# Binding a helical patch and a strand surface at once

How can one small protein cover exposed aromatic rings while satisfying the charged and polar groups around them? That is the problem posed by this DUF4287 domain-containing protein from Actinomycetes, where the site spans both helices and strands. Our candidate is a helical minibinder of 68 residues. Every structure and binding outcome here is a computer prediction, with nothing measured.

Target sequence: MVKSSSTAAVAAATGRSWEDWVELLDREGARELKHTAIARLTLQHMPESVEQREWWAQHAAVAYEQHAELRVPGQSCDGDFQLSTSKTVAGDKDAALEAWVALVGEREEFGGVEIEAEPSTSSTEKWRYWRVPLADGSRVALNFSDKAGGKCTVGLVHSKLDSAEAIGYWRPVWKEQLAQL

Starting binder: DLYEQAMEFAQENPGFRKIFMEFLPNPPDLFQKLIEFTEDDEELEEKLMAFMMPLFWDNPELEDEVMN

Folding the sequences together gives this model.
């Protein structure tokens, strides 16, 4: 994905055009470096007058990595992938969690991948949670929270996926599952 | 590593930048303020939860400080 709005913010905050940042970092060999080394370079070249220099150095480094195609959409800085999706349902968060457990609580696999351990639930005043680790090392977590009008938002995060292709496989799986709520 | 993940999240969600700048030195305060900031914005709340859930799974002490 080539769209990024962050380069204009970097240029405005630092007083150095985005083109100048790219030329400087390319000259320093940043395309061959990992994030931490790129961030050190941006900090070394960050004008002393810039407020919050460390923040803007990190921001410029990430924007450069996206520019140089060193990062893919959906990839975390640890190299893992994740997806999220949500649905709003009628009722409160306790009812939604009960409905979810009734729907999937006996399952031993999702999307063809076995569970690694039994699902667990937990709660705070605002949130209800349901979590299951999968045998491929990925993790599925749901969160449930009350919204206005007697509704509840059901959020789902599937993290520690191996690839961007896995996102494409799992998103329709979860959309279909949530549609049954 | 937490710092890098927080900066990436803030970069993707510029509405959070001011909160990150003010509270970054104290991660529990940072996360509590982020939760408060998103209370009335379902899209931002969903993005915040997608960011926090994996971190809290790996850092239960941080989850306890923020959520309890």
């Amino acid at each position: 994905m080539v769209k990024s709005s962050s380069t204009a913010a970097v240029a405005a905050a630092t007083g150095r055009s985005w083109e100048d940042w790219v030329e400087l970092l390319d000259r320093e060999g940043a395309r061959e470096l990992k994030h931490t080394a790129i961030a050190r370079l941006t900090l070394q070249h960050m004008p002393e007058s810039v407020e919050q220099r460390e923040w803007w150095a990190q921001h410029a480094a990430v924007a450069y990595e996206q520019h140089a195609e060193l990062r893919v959409p959906g990839q975390s800085c640890d190299g893992d992938f994740q997806l999220s999706t949500s649905k709003t349902v009628a009722g409160d968060k306790d009812a939604a969690l009960e409905a979810w457990v009734a729907l999937v609580g006996e399952r031993e696999e999702f999307g063809g991948v076995e569970i690694e351990a039994e699902p667990s639930t937990s709660s705070t005043e605002k949130w209800r949670y349901w979590r299951v680790p999968l045998a491929d090392g990925s993790r599925v977590a749901l969160n449930f929270s009350d919204k206005a009008g007697g509704k509840c938002t059901v959020g789902l995060v599937h993290s520690k996926l191996d690839s961007a292709e896995a996102i494409g496989y799992w998103r329709p799986v979860w959309k279909e599952q949530l549609a049954q709520l | 590593d937490l710092y890098e993940q927080a900066m990436e999240f803030a970069q993707e969600n510029p509405g959070f930048r001011k909160i990150f700048m003010e509270f970054l030195p104290n991660p529990p305060d940072l996360f509590q303020k982020l939760i408060e900031f998103t209370e009335d914005d379902e899209e931002l709340e969903e993005k915040l939860m997608a960011f926090m859930m994996p971190l809290f799974w790996d850092n239960p002490e941080l989850e306890d400080e923020v959520m309890n």

Changes always refer to the binder, and target residues are identified as such.

## 1. R17M/M53R

We begin with R17M/M53R, and computed binding falls far below the starting design's. Originally, R17 lies against target W55 and W56, and M53 against target Y129 and A141. The variant cannot be placed reliably. Burying a charge at position 53 may be costly, but we cannot separate the two changes.

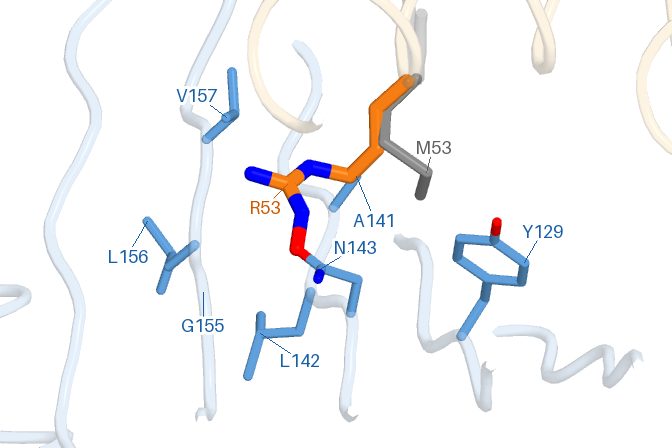
M53R near target Y129, A141 and V157, with the old side chain gray, the new one orange and target residues blue. The close-ups each come from a single predicted structure, whose polar contacts are dashed; the discussion ignores those that don't recur across predictions.

## 2. D58Y/N68H

D58Y/N68H is a poorer predicted binder than the start. D58 forms a salt bridge with target R139, whereas N68 only grazes target T124. No dependable complex emerges, but the lost charge pair is the likelier cause.

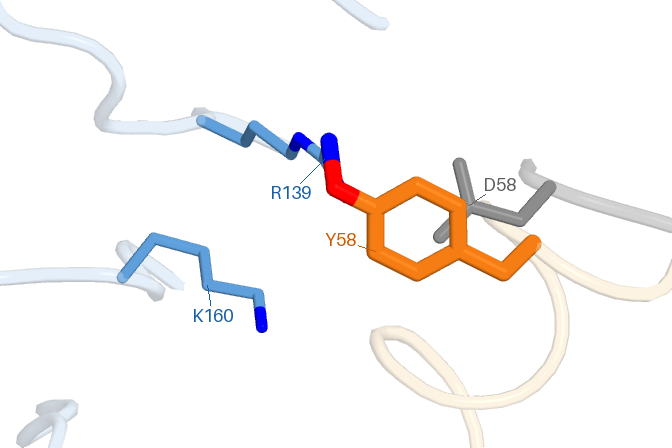
D58Y beside target R139 and K160.

## 3. E4D/E8N/E46A

E4D/E8N/E46A is predicted to be harmless, and the start remains the running best. Position 4 loses its hydrogen bond to target T36, position 8 its salt bridge to target R71, and position 46 its hydrogen bond to target S86. Perhaps these polar links barely repay the cost of displacing water.

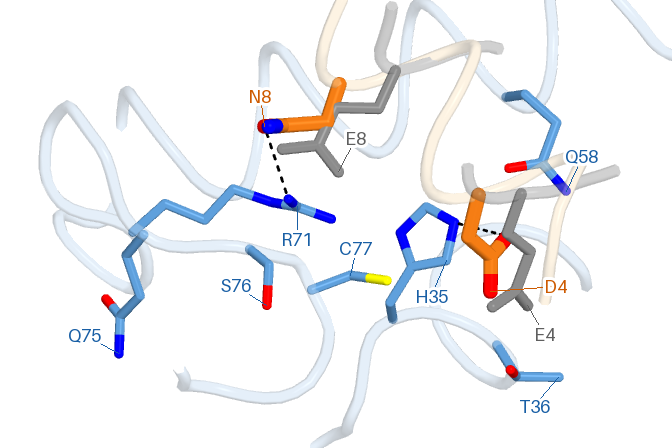
E4D and E8N among target H35, T36, R71 and C77.

## 4. E46D/M49Q/M53R

With E46D/M49Q/M53R, the design is less likely to bind, by the model. The original M49 rests on target W127 and N143, a helical turn from M53. We have no trustworthy new geometry, but both variants carrying M53R have lost ground, suggesting that these strands prefer a nonpolar partner there.

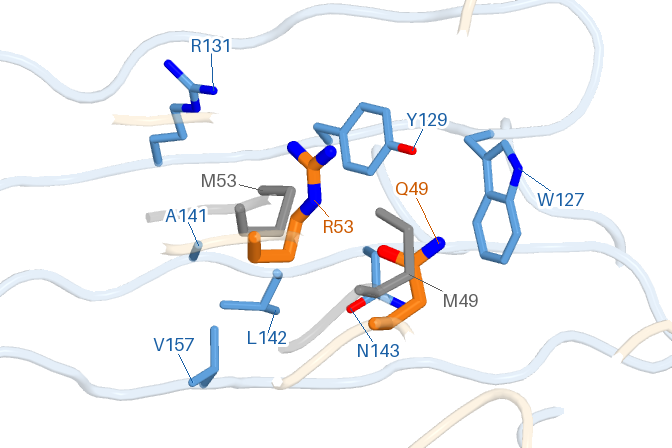
M53R and M49Q near target W127, Y129, A141 and N143.

## 5. Q5M/E46N

Q5M/E46N leaves computed binding about level, so we keep the start. Asparagine preserves the hydrogen bond to target S86, which apparently needs no charge. Position 5 eases away from target C77, while binder E4 picks up that contact.

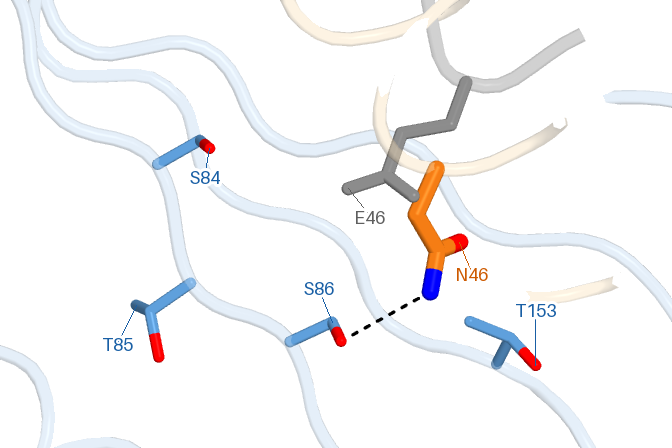
E46N beside target S84, S86 and T153.

## 6. E8W/Q11V

E8W/Q11V is a far better predicted binder and becomes the running best. Position 8 trades its salt bridge with target R71 for packing against target H35, S76 and C77, and binder E12 takes over the bridge. Valine at 11 gives up a hydrogen bond to target H59 but nestles among target W55, Q58, H59 and V62. Better nonpolar coverage of this patch plausibly explains the gain, though neither change is tested alone.

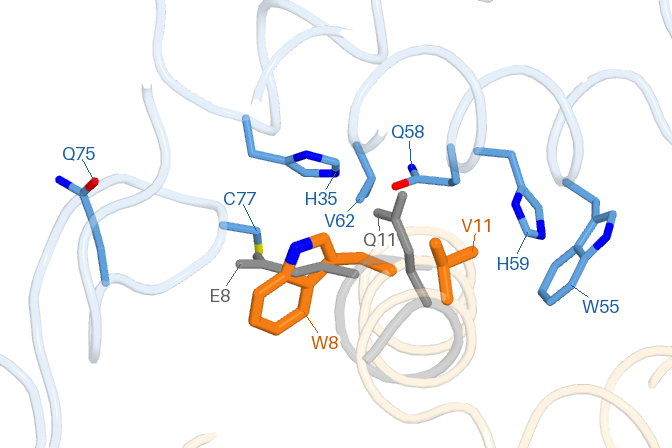
Q11V and E8W against target H35, W55, H59, V62 and C77.

## 7. Y3A/R17A/E42Y

Add Y3A/R17A/E42Y, and computed binding drops sharply. R17 lies along target W55 and H59, whereas alanine hardly reaches the tryptophan. Y3 has little contact to lose, and Y42 keeps its neighbor, target K147, while adding a hydrogen bond to the target backbone. Suspicion therefore falls on uncovering the ring at position 17.

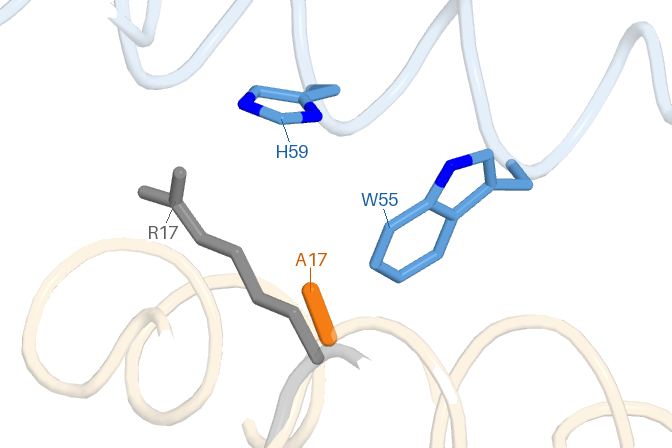
R17A next to target W55 and H59.

## 8. V11K/M21Q/E42D

V11K/M21Q/E42D is predicted to be very harmful. The binder shifts, position 11 leaves its cluster of target side chains, and positions 10 and 21 let go of target W55. A new salt bridge from D42 to target K147 does not compensate. Lysine probably suits valine's snug site poorly, being both long and charged.

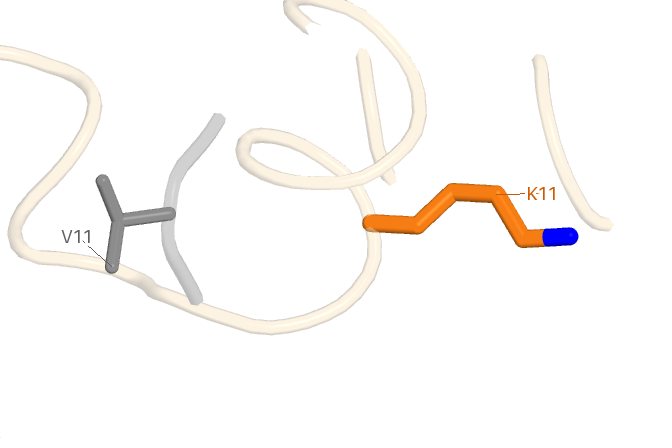
V11K, with the old binder laid onto the new pose and no target residue near enough to draw.

## 9. R17E/E46Q

R17E/E46Q is about as likely to bind as the running best, by the model, and is not kept. E17 still touches target W55, while Q46 moves its hydrogen bond from target S86 to N143. Positive charge at 17 thus seems dispensable, unless Q46 masks a loss.

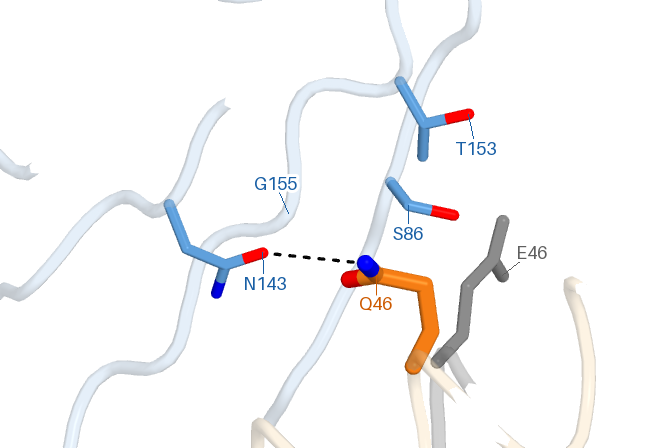
E46Q among target S86, N143 and T153.

## 10. M21Q/I35M/M49R

Computed binding goes up with M21Q/I35M/M49R, and all three changes join the running best. Like methionine, R49 lies on target W127, but it also reaches target T153 and hydrogen-bonds to target N143 and S145. A long stem with a polar tip seems well matched to this mixed surface, although its contribution is not isolated. M35 merely brushes target K126. Q21 stays on target W55, which points further toward lysine as the trouble in variant 8.

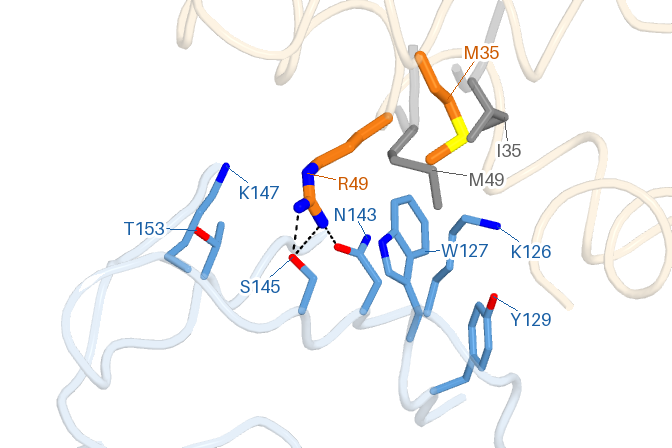
M49R and I35M with target K126, W127, N143 and S145.

## 11. W8E/V11M/F20V

W8E/V11M/F20V is predicted to be neutral, and the running best stands. E8 regains the salt bridge to target R71 and hydrogen-bonds to the backbone of target C77. M11 covers target Q58, H59 and V62, and V20 maintains contact with target W55. So tryptophan at 8 appears replaceable, at least alongside a nonpolar residue at 11.

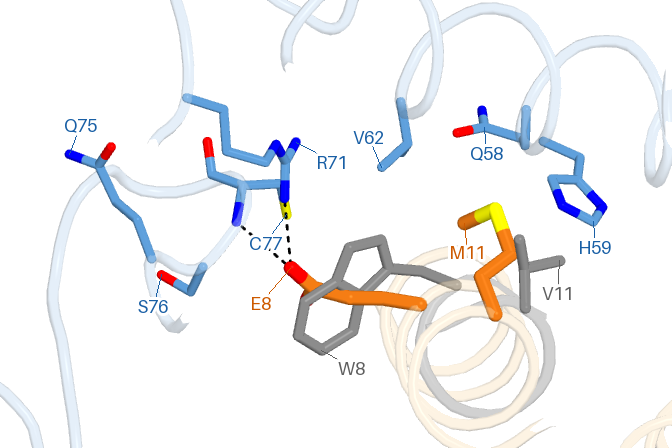
W8E and V11M near target H59, V62, R71 and C77.

## 12. E45A/R49P/M67A

E45A/R49P/M67A gives a much poorer predicted binder. E45 has no stable partner by now, but proline at 49 removes the hydrogen bonds to target N143 and S145 and may distort its helix. Alanine at 67 retains target T124 while losing target E125, K126 and W127. Either loss could matter.

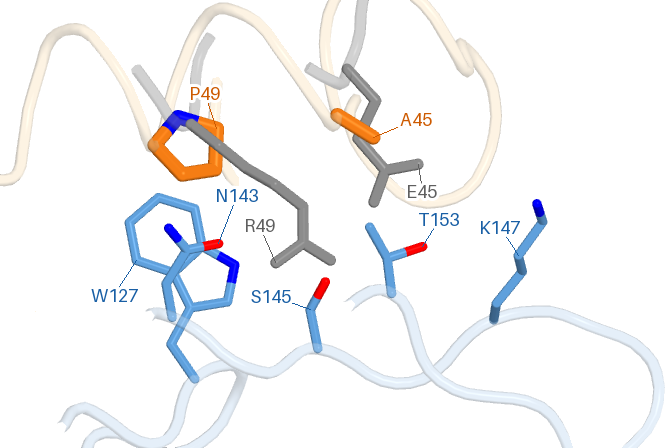
R49P and E45A near target W127, N143 and S145.

## 13. R17I/N68R

By the model, R17I/N68R is far less likely to bind. Isoleucine still meets target W55 and H59, so its local contacts explain little. R68 loses asparagine's contact with target T124 and its hydrogen bond to the backbone of target E125. Binder W8 also slips off target H35 and S76, suggesting a wider disturbance.

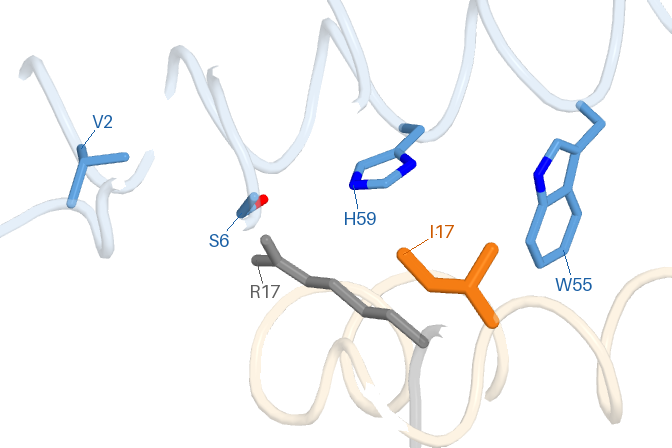
R17I among target S6, W55 and H59.

## 14. A10P/E12M/D58F

A10P/E12M/D58F sends computed binding steeply down. The changes remove the charges that pair with target R71 and R139, and put proline into a helix where A10 touches target W55. With no credible bound arrangement to inspect, all three remain suspects.

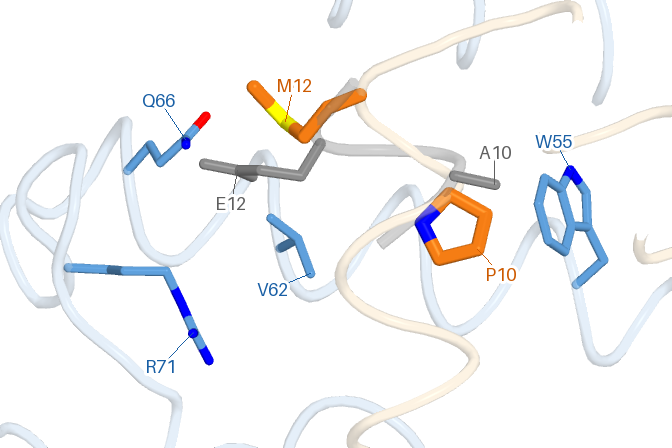
E12M and A10P near target W55, V62 and R71.

## 15. E12L/R49Y/M67E

The combination E12L/R49Y/M67E is predicted to be strongly harmful. Leucine touches target R71 but cannot pair with its charge. Tyrosine keeps target W127 without arginine's hydrogen bonds, and E67 leaves that ring and sits near target E125, where like charges probably repel.

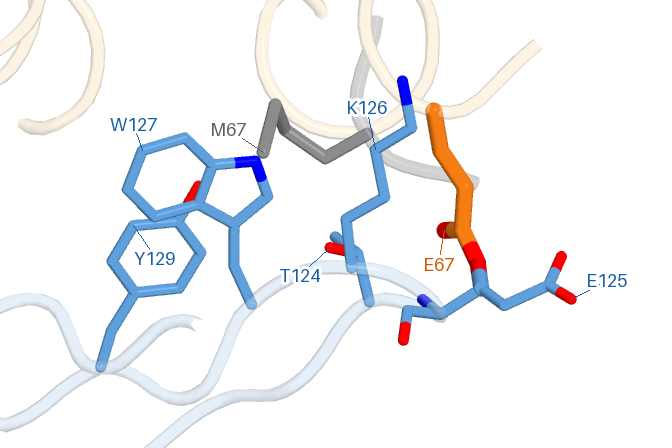
M67E beside target T124, E125, K126 and W127.

## 16. Q21L/E63P

Q21L/E63P is a far poorer predicted binder. Leucine still contacts target W55, although binder L24 loses it. Proline at 63 abolishes the salt bridge to target R131 and scarcely reaches target T124 and Y129. That loss, perhaps with helix strain, is a plausible cause.

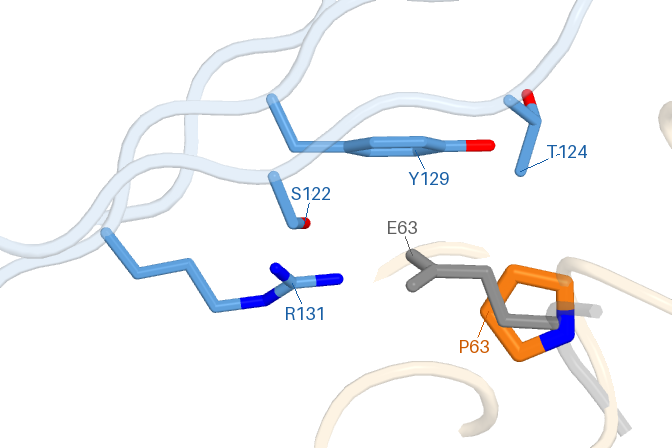
E63P near target T124, Y129 and R131.

## What this target wants

The best design overall is variant 10, carrying E8W/Q11V/M21Q/I35M/M49R, and it is a far better predicted binder than the start.

Final binder: DLYEQAMWFAVENPGFRKIFQEFLPNPPDLFQKLMEFTEDDEELEEKLRAFMMPLFWDNPELEDEVMN

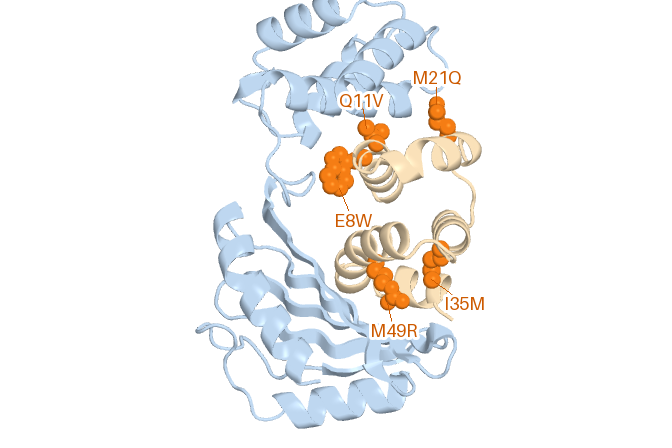
The final complex, with the target pale blue, the binder pale orange and side chains that differ from the start as orange spheres.

On the target's helices, the predictions favor a nonpolar residue at binder position 11, valine or methionine, with positions 7, 10, 17, 20 and 21 covering target W55. Position 8 can take tryptophan or glutamate, with an acid at 8 or 12 facing target R71.

On the strands, they favor arginine at 49 for packing and hydrogen bonding, methionine at 53, and acids at 58 and 63 opposite target R139 and R131. Binder M67 and N68 hold the turn around target E125. Binder W57 also lies against the strands, though it is never varied, while position 46 is tolerant.

Because the changes come in groups, the cautions are inferences: avoid positive charge at 11 or 53, alanine at 17, a small or acidic residue at 67, loss of the acids at 58 and 63, and proline in the contacting helices.